The target was a bacterial transcriptional activator domain-containing protein from Paenibacillaceae.

Target sequence: MGGNAVLAAGSLQRILAIAPESETDGRELIKLHLEAGNRNEALRVYWQLEQFIRDELGVAMEEETVRLYQQMRHQG

Starting minibinder sequence: MTAKEEQRADLLLLLSRVTVRMVSTTKRIASHKKELKAAENGEEPGLTGKERRAKIRRLKKQIRDSKKKYAWLAKRYAETQALLAQ

Structure prediction before any mutation:
């Protein structure tokens, strides 16, 4: 990753460690991992986010997040 | 920075992110309620009765889920505020 992308990914990882429900920040981290060619890391972010949303909030994932996951699976 | 100072910085960041999500969730609820009212009033030409009923069910579920998320966020906000006051 370039300099700004590396700083953005580090910040998003810290934000998700503190605010694990944030699908907005989670989607951005997923996109950064995909841009870096790190599909397995992007999937790990998604599954951790989905597990938290399911276990702690008991609600469905946002449509935008689900679409991003489906893109990761089809491009695989 | 000390461990105590790092914890406070994390709590402030958490409060900030929770606040952003509470605001966005409120806006999502308002938007879905407006869309639900339009669907219930039949204001969307080109939908079959079946499509309209399905949309109404979807919007009601989305509003319910968003209210649960807001309640969770509000609890997290209060807990974080209490920790910061110590």
């Amino acid at each position: 990753m370039g300099g700004n992308a590396v700083l953005a990914a580090g910040s998003l990882q810290r934000i998700l460690a503190i605010a694990p429900e944030s699908e907005t920040d989670g989607r951005e981290l997923i996109k950064l991992h995909l841009e870096a060619g790190n599909r397995n890391e992007a999937l790990r972010v998604y599954w951790q986010l989905e597990q938290f949303i399911r276990d702690e909030l008991g609600v469905a994932m946002e449509e935008e997040t689900v679409r991003l996951y489906q893109q990761m699976r089809h491009q695989g | 920075m000390t461990a105590k100072e790092e914890q406070r910085a994390d709590l402030l960041l958490l409060l900030s992110r929770v606040t952003v999500r509470m605001v966005s969730t409120t806006k999502r609820i308002a938007s879905h309620k407006k869309e639900l009212k339009a669907a219930e009033n039949g204001e969307e030409p080109g939908l079959t009765g079946k499509e309209r009923r399905a949309k109404i069910r979807r919007l009601k579920k989305q509003i319910r889920d968003s209210k649960k998320k807001y309640a969770w966020l509000a609890k997290r906000y209060a807990e974080t505020q209490a920790l910061l006051a110590q």

All structures and binding effects described here were computed, and none was measured.

The first variant combined two binder mutations, p.Asp10Trp and p.Arg76Tyr. Asp10, on helix 1, had formed a salt bridge with target Arg14 and rested against Ile18, while Arg76, on helix 2, had only grazed target Ile18 and Pro20. The pair was predicted to weaken binding, so the starting design remained the parent, the design on which further mutations were made. No reliable bound arrangement emerged. Losing the salt bridge may have mattered, but the two effects could not be separated.

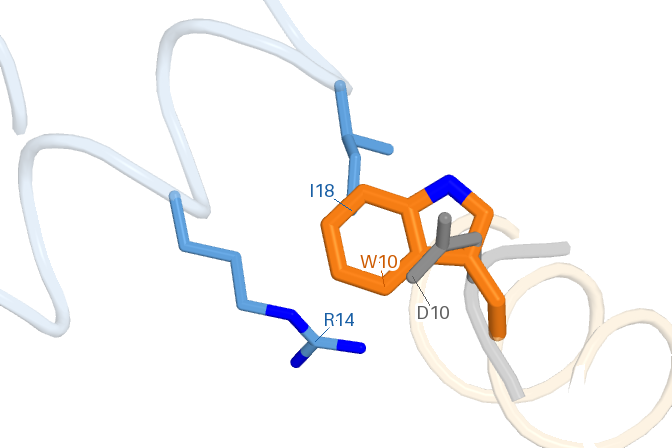
The p.Asp10Trp site near target Arg14 and Ile18, with the variant overlaid on the parent's pose, the old side chain gray, the new one orange and target residues blue. The close-ups each come from a single predicted structure, whose polar contacts are dashed; the discussion ignores those that don't recur across predictions.

Next came p.Arg76Leu alone, at the binder position that brushed target Ile18 and Pro20. This was predicted to weaken binding, and it was dropped. The complex could not be modelled with confidence, a result that such faint contacts did not explain.

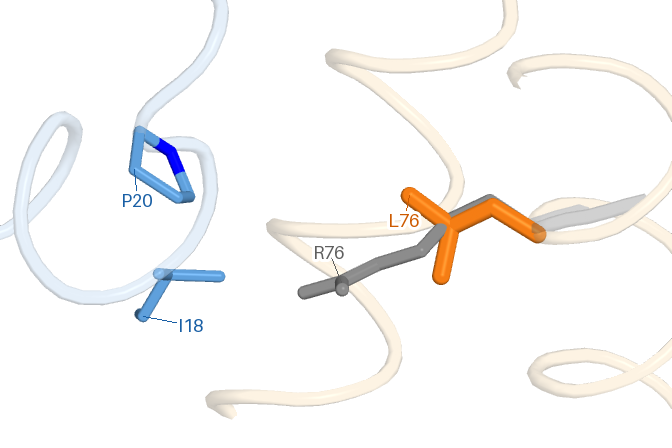
The p.Arg76Leu site near target Ile18 and Pro20, overlaid on the parent's pose.

The binder mutations p.Leu14Val and p.Trp72His were tried together. Leu14 had packed against target Ile18 and Ala19, and Trp72 against target Glu21, Phe52 and Leu57. The calculations predicted weaker binding, and the parent stood. The variant's placement was uncertain. Both replacements were smaller, so either may have left nonpolar surface uncovered.

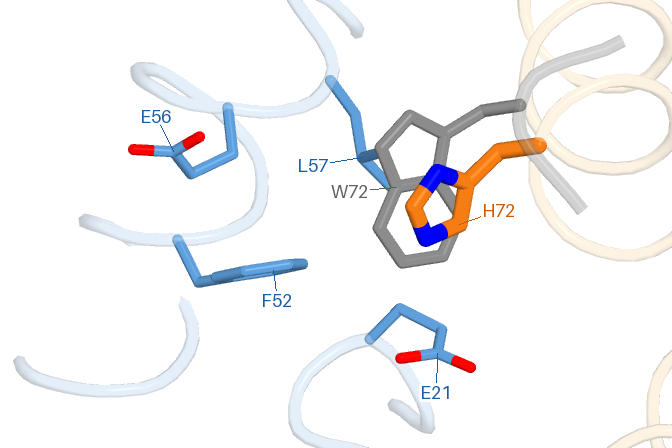
The p.Trp72His site with target Glu21, Phe52, Glu56 and Leu57.

With p.Arg28Val, the change fell on a helix 1 arginine that lay against target Glu62 and formed a salt bridge with it. Binding was predicted to weaken, and Arg28 stayed. No convincing complex was found, plausibly because valine had neither the reach nor the charge to engage the glutamate.

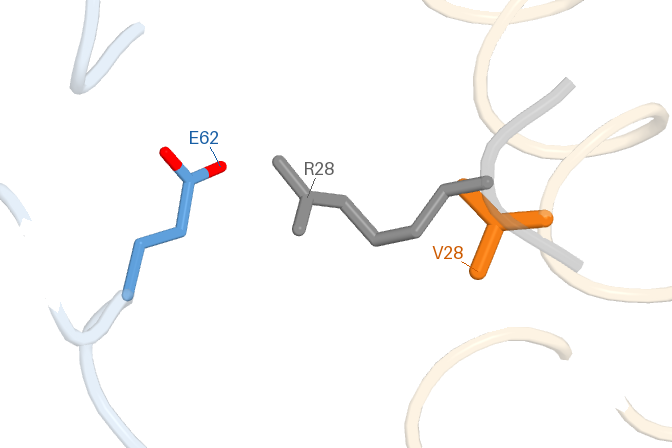
The p.Arg28Val site with target Glu62.

The mutation p.Leu13Ile replaced a binder leucine that packed against target Ile18. It was predicted to strengthen binding, and this variant became the parent. Ile13 touched the same target residue, so the contacts offered no clear explanation. Isoleucine branches closer to the backbone than leucine and may have fitted that surface better.

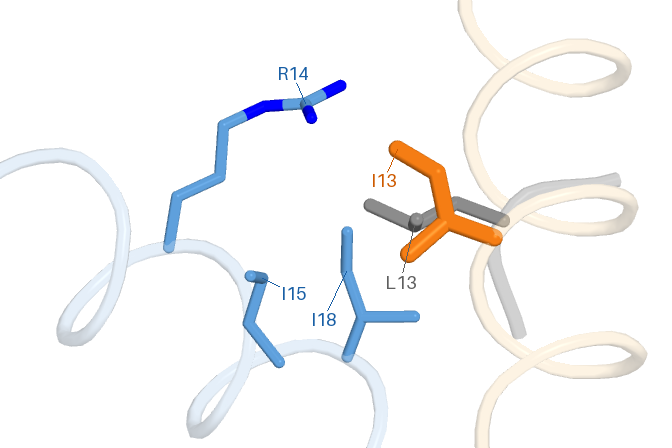
The p.Leu13Ile site with target Arg14, Ile15 and Ile18.

One variant paired p.His32Asn with p.Asp65Trp. In the parent, His32 hydrogen-bonded to target Glu63, while Asp65 sat against target Val59 and hydrogen-bonded to the backbone of Ala60. Together the mutations were predicted to weaken binding sharply, and neither was kept. The binding mode was unresolved. Asparagine may have fallen short of Glu63, or tryptophan may have crowded the target loop.

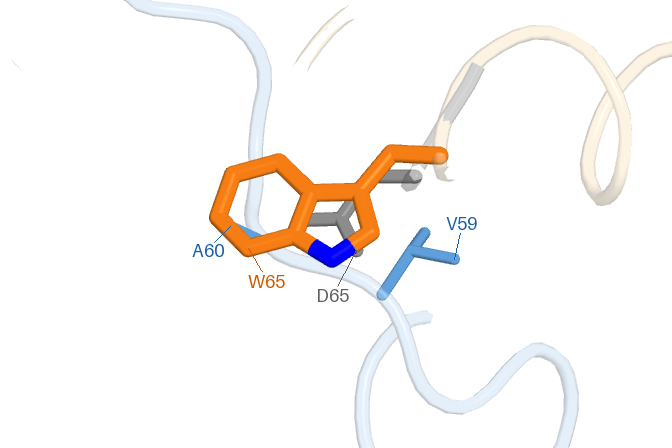
The p.Asp65Trp site with target Val59 and Ala60.

On helix 2, p.Arg57Lys altered a residue with no lasting contact with the target. Predicted binding was essentially unchanged, and the parent was retained. Lys57 made no lasting contact either, and preserving the charge at a position outside the interface probably left little to affect.

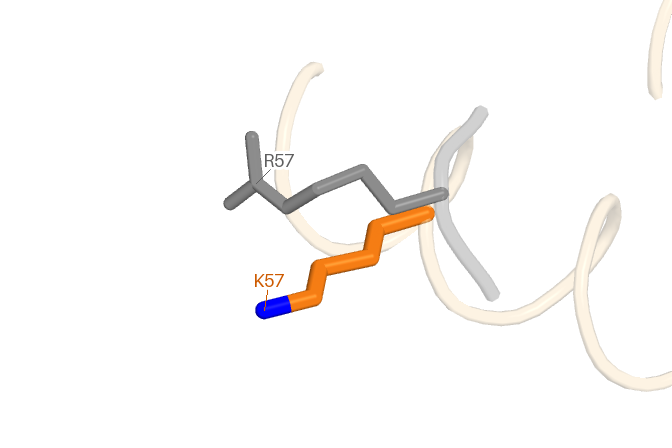
The p.Arg57Lys site, with no target residue near enough to be drawn.

The mutations p.Asp10Asn and p.Arg28Glu followed as a pair. Binder Asp10 still paired with target Arg14 and touched Ile18. Binder Arg28, although close to target Arg27, now formed salt bridges with Glu62, Glu63 and Glu64. The variant was predicted to weaken binding greatly and was discarded. It had no dependable docked structure. Asparagine removed the charge facing Arg14, and glutamate put a negative charge beside an acidic stretch, so either could have contributed.

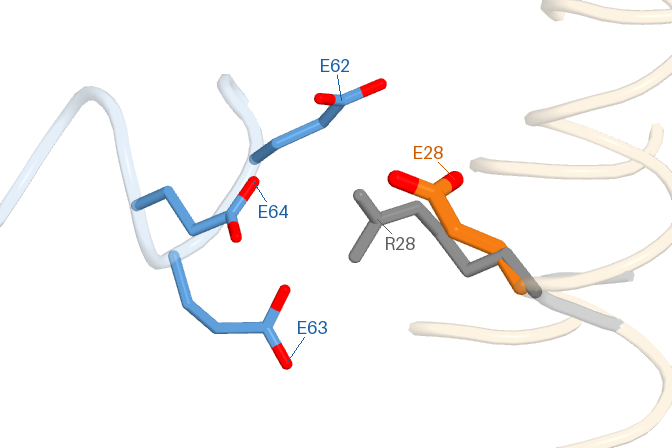
The p.Arg28Glu site near target Glu62, Glu63 and Glu64, overlaid on the parent's pose.

In p.Leu14Glu, an acid replaced the binder leucine lying against target Ile18 and Ala19. A large loss of binding strength was predicted, so leucine remained. The model could not settle on a complex. A carboxylate is costly to strip of water, and this nonpolar patch probably offered nothing in return.

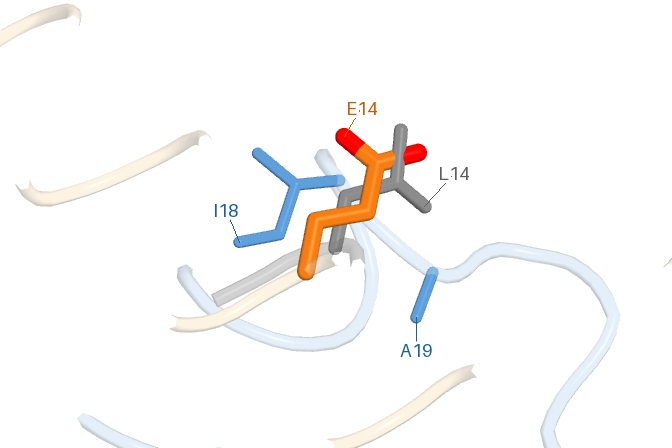
The p.Leu14Glu site with target Ile18 and Ala19.

Another variant joined p.Asp10Glu to p.Lys68Gln. Binder Asp10 had contacted target Arg14 and Ile18, and binder Lys68 had lain against target Val59, with a hydrogen bond to the backbone of Gly58 in the starting model. This combination was predicted to weaken binding severely and was set aside. With no trustworthy pose, the loss could not be traced to either site.

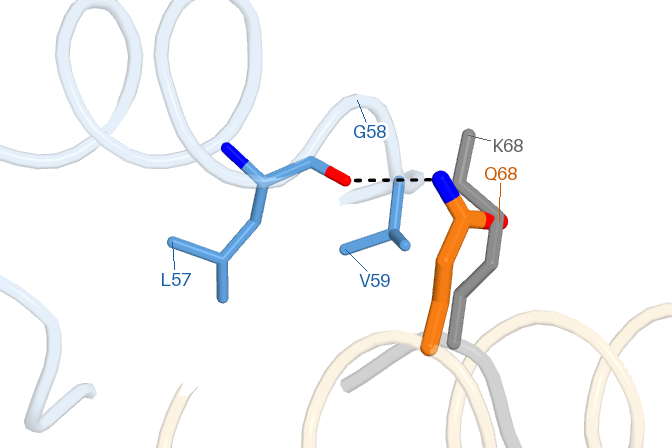
The p.Lys68Gln site with target Leu57, Gly58 and Val59.

The mutation p.Asp10Glu was then tested alone, lengthening the binder side chain that met target Arg14 and Ile18. It too was predicted to weaken binding severely, and the parent stood. Again no firm pose emerged. Since the charge was preserved, the site seemed to depend on aspartate's short reach. This mutation was enough to account for the preceding loss, leaving the effect of p.Lys68Gln unknown.

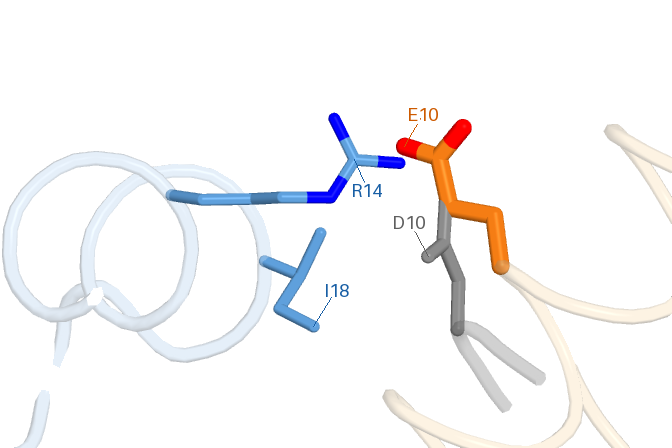
The p.Asp10Glu site with target Arg14 and Ile18.

Near the start of helix 1, p.Glu6Lys and p.Ala9Glu changed two residues that had no persistent target contacts. The pair was predicted to strengthen binding, and both passed into the new parent. Glu9 formed a salt bridge with target Arg14, while Lys6 brought a like charge close to that arginine. The salt bridge was a plausible source of the gain, but neither mutation was tested alone.

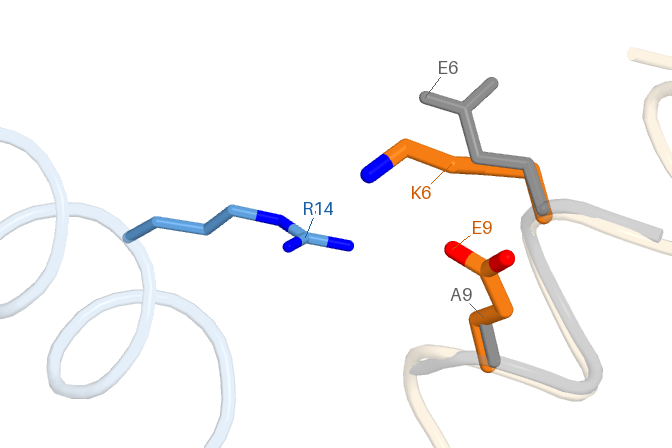
The p.Ala9Glu and p.Glu6Lys sites with target Arg14.

With p.Asp10Ile, a hydrophobic residue took the place of the binder aspartate that bridged to target Arg14 and leaned on Ile18. Binding was predicted to become much weaker, and the mutation was rejected. The binder could not be placed reliably. Even with Glu9 available to pair with Arg14, position 10 appeared to need both a negative charge and a compact shape.

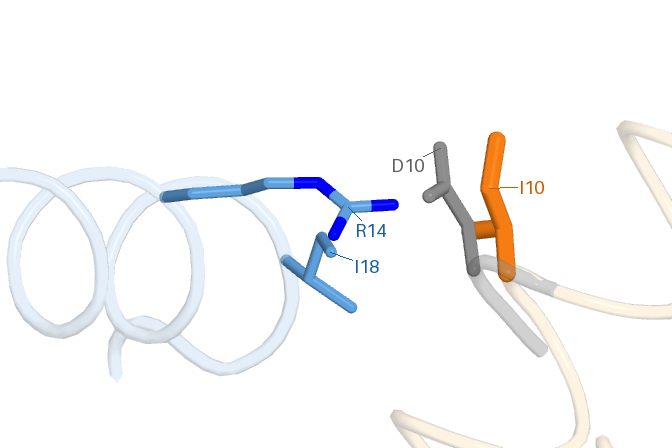
The p.Asp10Ile site near target Arg14 and Ile18, overlaid on the parent's pose.

The mutation p.Asp65Met returned to the binder residue that touched target Val59 and the backbone of Ala60. It was predicted to weaken binding markedly, so Asp65 was kept. No credible complex resulted. Methionine, like the tryptophan tried earlier, was larger than aspartate and probably could not reproduce its hydrogen bond to the loop backbone.

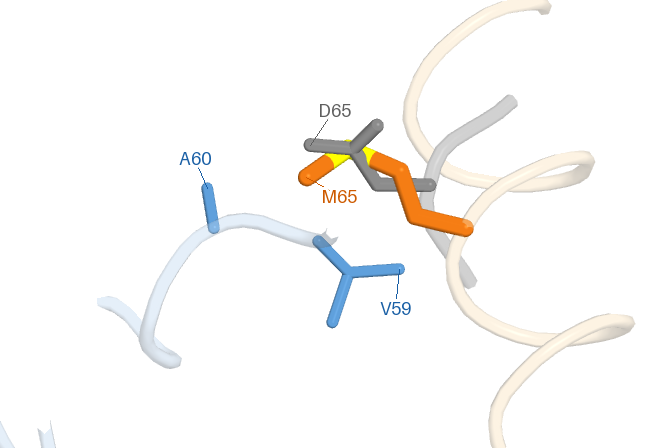
The p.Asp65Met site with target Val59 and Ala60.

In the middle of helix 1, p.Arg21Gln replaced a well-connected residue. Binder Arg21 had formed salt bridges with target Glu21 and Glu62, packed against Ser22 and hydrogen-bonded to Thr24, while lying near the like charge of Arg27. The change was predicted to strengthen binding substantially, and the variant became the parent. Gln21 hydrogen-bonded to target Glu21 and packed against it and Ser22, while binder Leu73 lost contact with target Glu21. A shorter polar side chain may have sat more easily against this loop, and relief from repulsion by Arg27 may have helped offset the lost salt bridges.

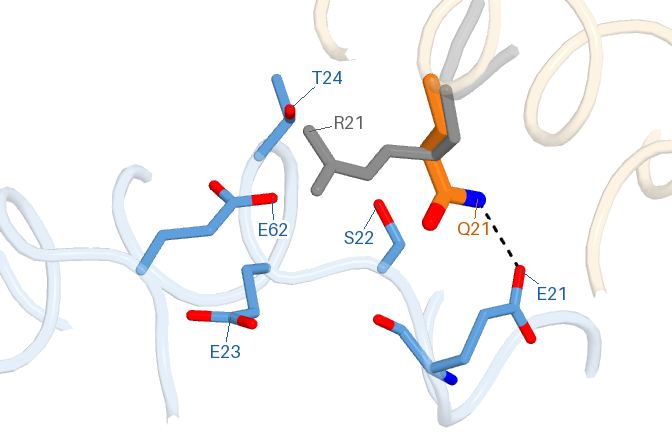
The p.Arg21Gln site with target Glu21, Ser22, Glu23, Thr24 and Glu62.

At the same position, p.Gln21Tyr exchanged the binder glutamine, which contacted target Glu21 and Ser22, for an aromatic residue. The prediction was for far weaker binding, and glutamine stayed. Yet Tyr21 packed against target Glu21, Ser22, Glu23 and Glu62, and hydrogen-bonded to Glu62 and the Glu23 backbone. Elsewhere, binder Arg76 gained contact with target Glu21, and binder Arg17 lost contact with Ala19. The bulky ring may have shifted the helices out of their best fit, so broader contact did not mean better predicted binding.

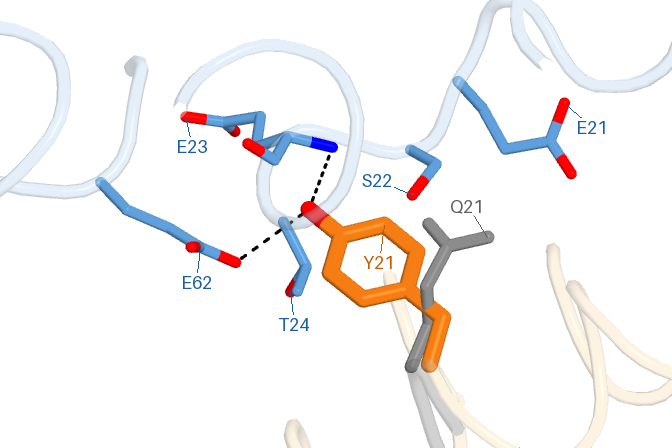
The p.Gln21Tyr site with target Glu21, Ser22, Glu23, Thr24 and Glu62.

The mutations p.Glu9Ala and p.Gln21Glu were made together, changing the binder's Glu9, which paired with target Arg14, and its Gln21, which met target Glu21 and Ser22. They were predicted to leave binding about the same, and the parent was retained. Ala9 had no lasting target contact. The new glutamate hydrogen-bonded to target Ser22 and Thr24 but lay near the like charge of Glu62. Binder Arg58 gained a salt bridge with target Glu63 as binder His32 lost its hydrogen bond there, and binder Trp72 gained a hydrogen bond to the target's Glu56 backbone. Gains and losses may have cancelled, though the result suggested that Glu9 was not indispensable and that a glutamine-sized residue suited position 21.

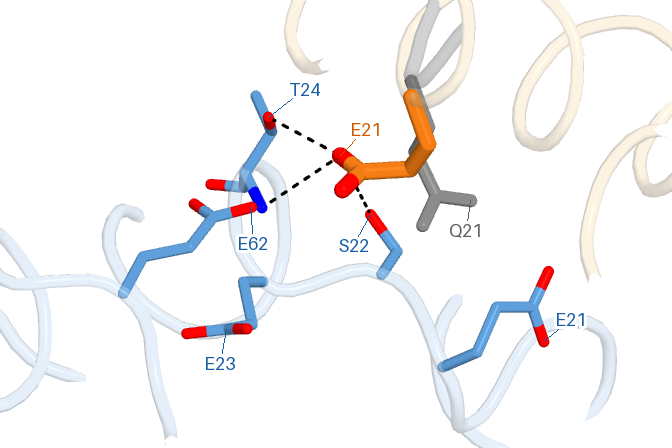
The p.Gln21Glu site with target Glu21, Ser22, Glu23, Thr24 and Glu62.

The mutation p.Leu14Arg placed a basic residue where the binder's leucine packed against target Ile18 and Ala19. Little change in binding was predicted, and leucine was kept. The arginine no longer touched Ala19, but it packed against Ile18 and hydrogen-bonded to its backbone. Its long hydrocarbon stem may have stood in for leucine in a way that the shorter glutamate could not.

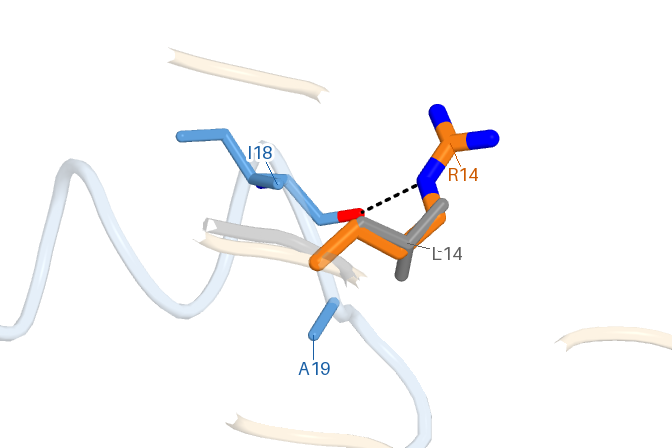
The p.Leu14Arg site with target Ile18 and Ala19.

The best design overall was the parent established by p.Arg21Gln, which also carried p.Glu6Lys, p.Ala9Glu and p.Leu13Ile. Its interface was modelled with confidence, and it was predicted to bind much more strongly than the starting design.

Final sequence: MTAKEKQREDLLILLSRVTVQMVSTTKRIASHKKELKAAENGEEPGLTGKERRAKIRRLKKQIRDSKKKYAWLAKRYAETQALLAQ

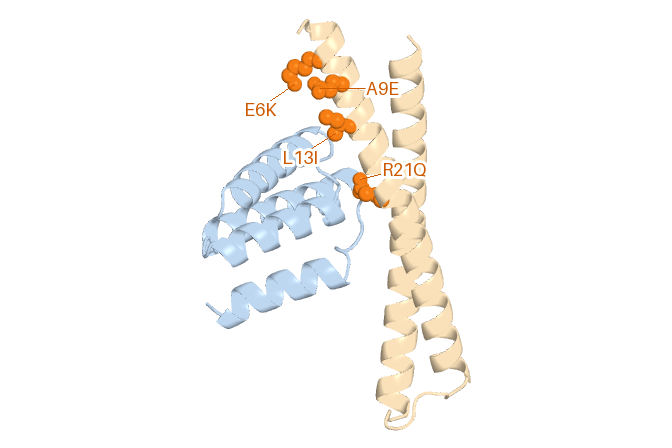
The whole final complex, with the target pale blue, the binder pale orange and side chains that differ from the start as orange spheres.

Against this target, the predictions favored a binder whose first helix matched the surface around target Arg14 and Ile18. Binder position 10 called for aspartate, with even glutamate faring badly, while Lys6 and Glu9 helped as a pair. Isoleucine was preferred to leucine at position 13, and position 14 accepted leucine or arginine but not glutamate. Binder Arg17, never varied, paired with target Asp25. At binder position 21, the largest predicted gain came from glutamine, a medium-sized polar residue that outperformed both arginine and tyrosine. The target's acidic stretch from Glu62 to Glu64 favored keeping binder Arg28, with His32 alongside.

On helix 2, the models favored Asp65 against the target's Val59 and Ala60, and Arg76 over leucine despite its slight contact. Binder Lys68 on target Val59, Lys69 between Glu23 and Glu62, and Trp72 on Phe52 and Leu57 completed the interface, although none was tested alone. The predictions argued against enlarging either aspartate, removing the positive charge at position 28, or adding bulk at position 21 merely to make more contacts.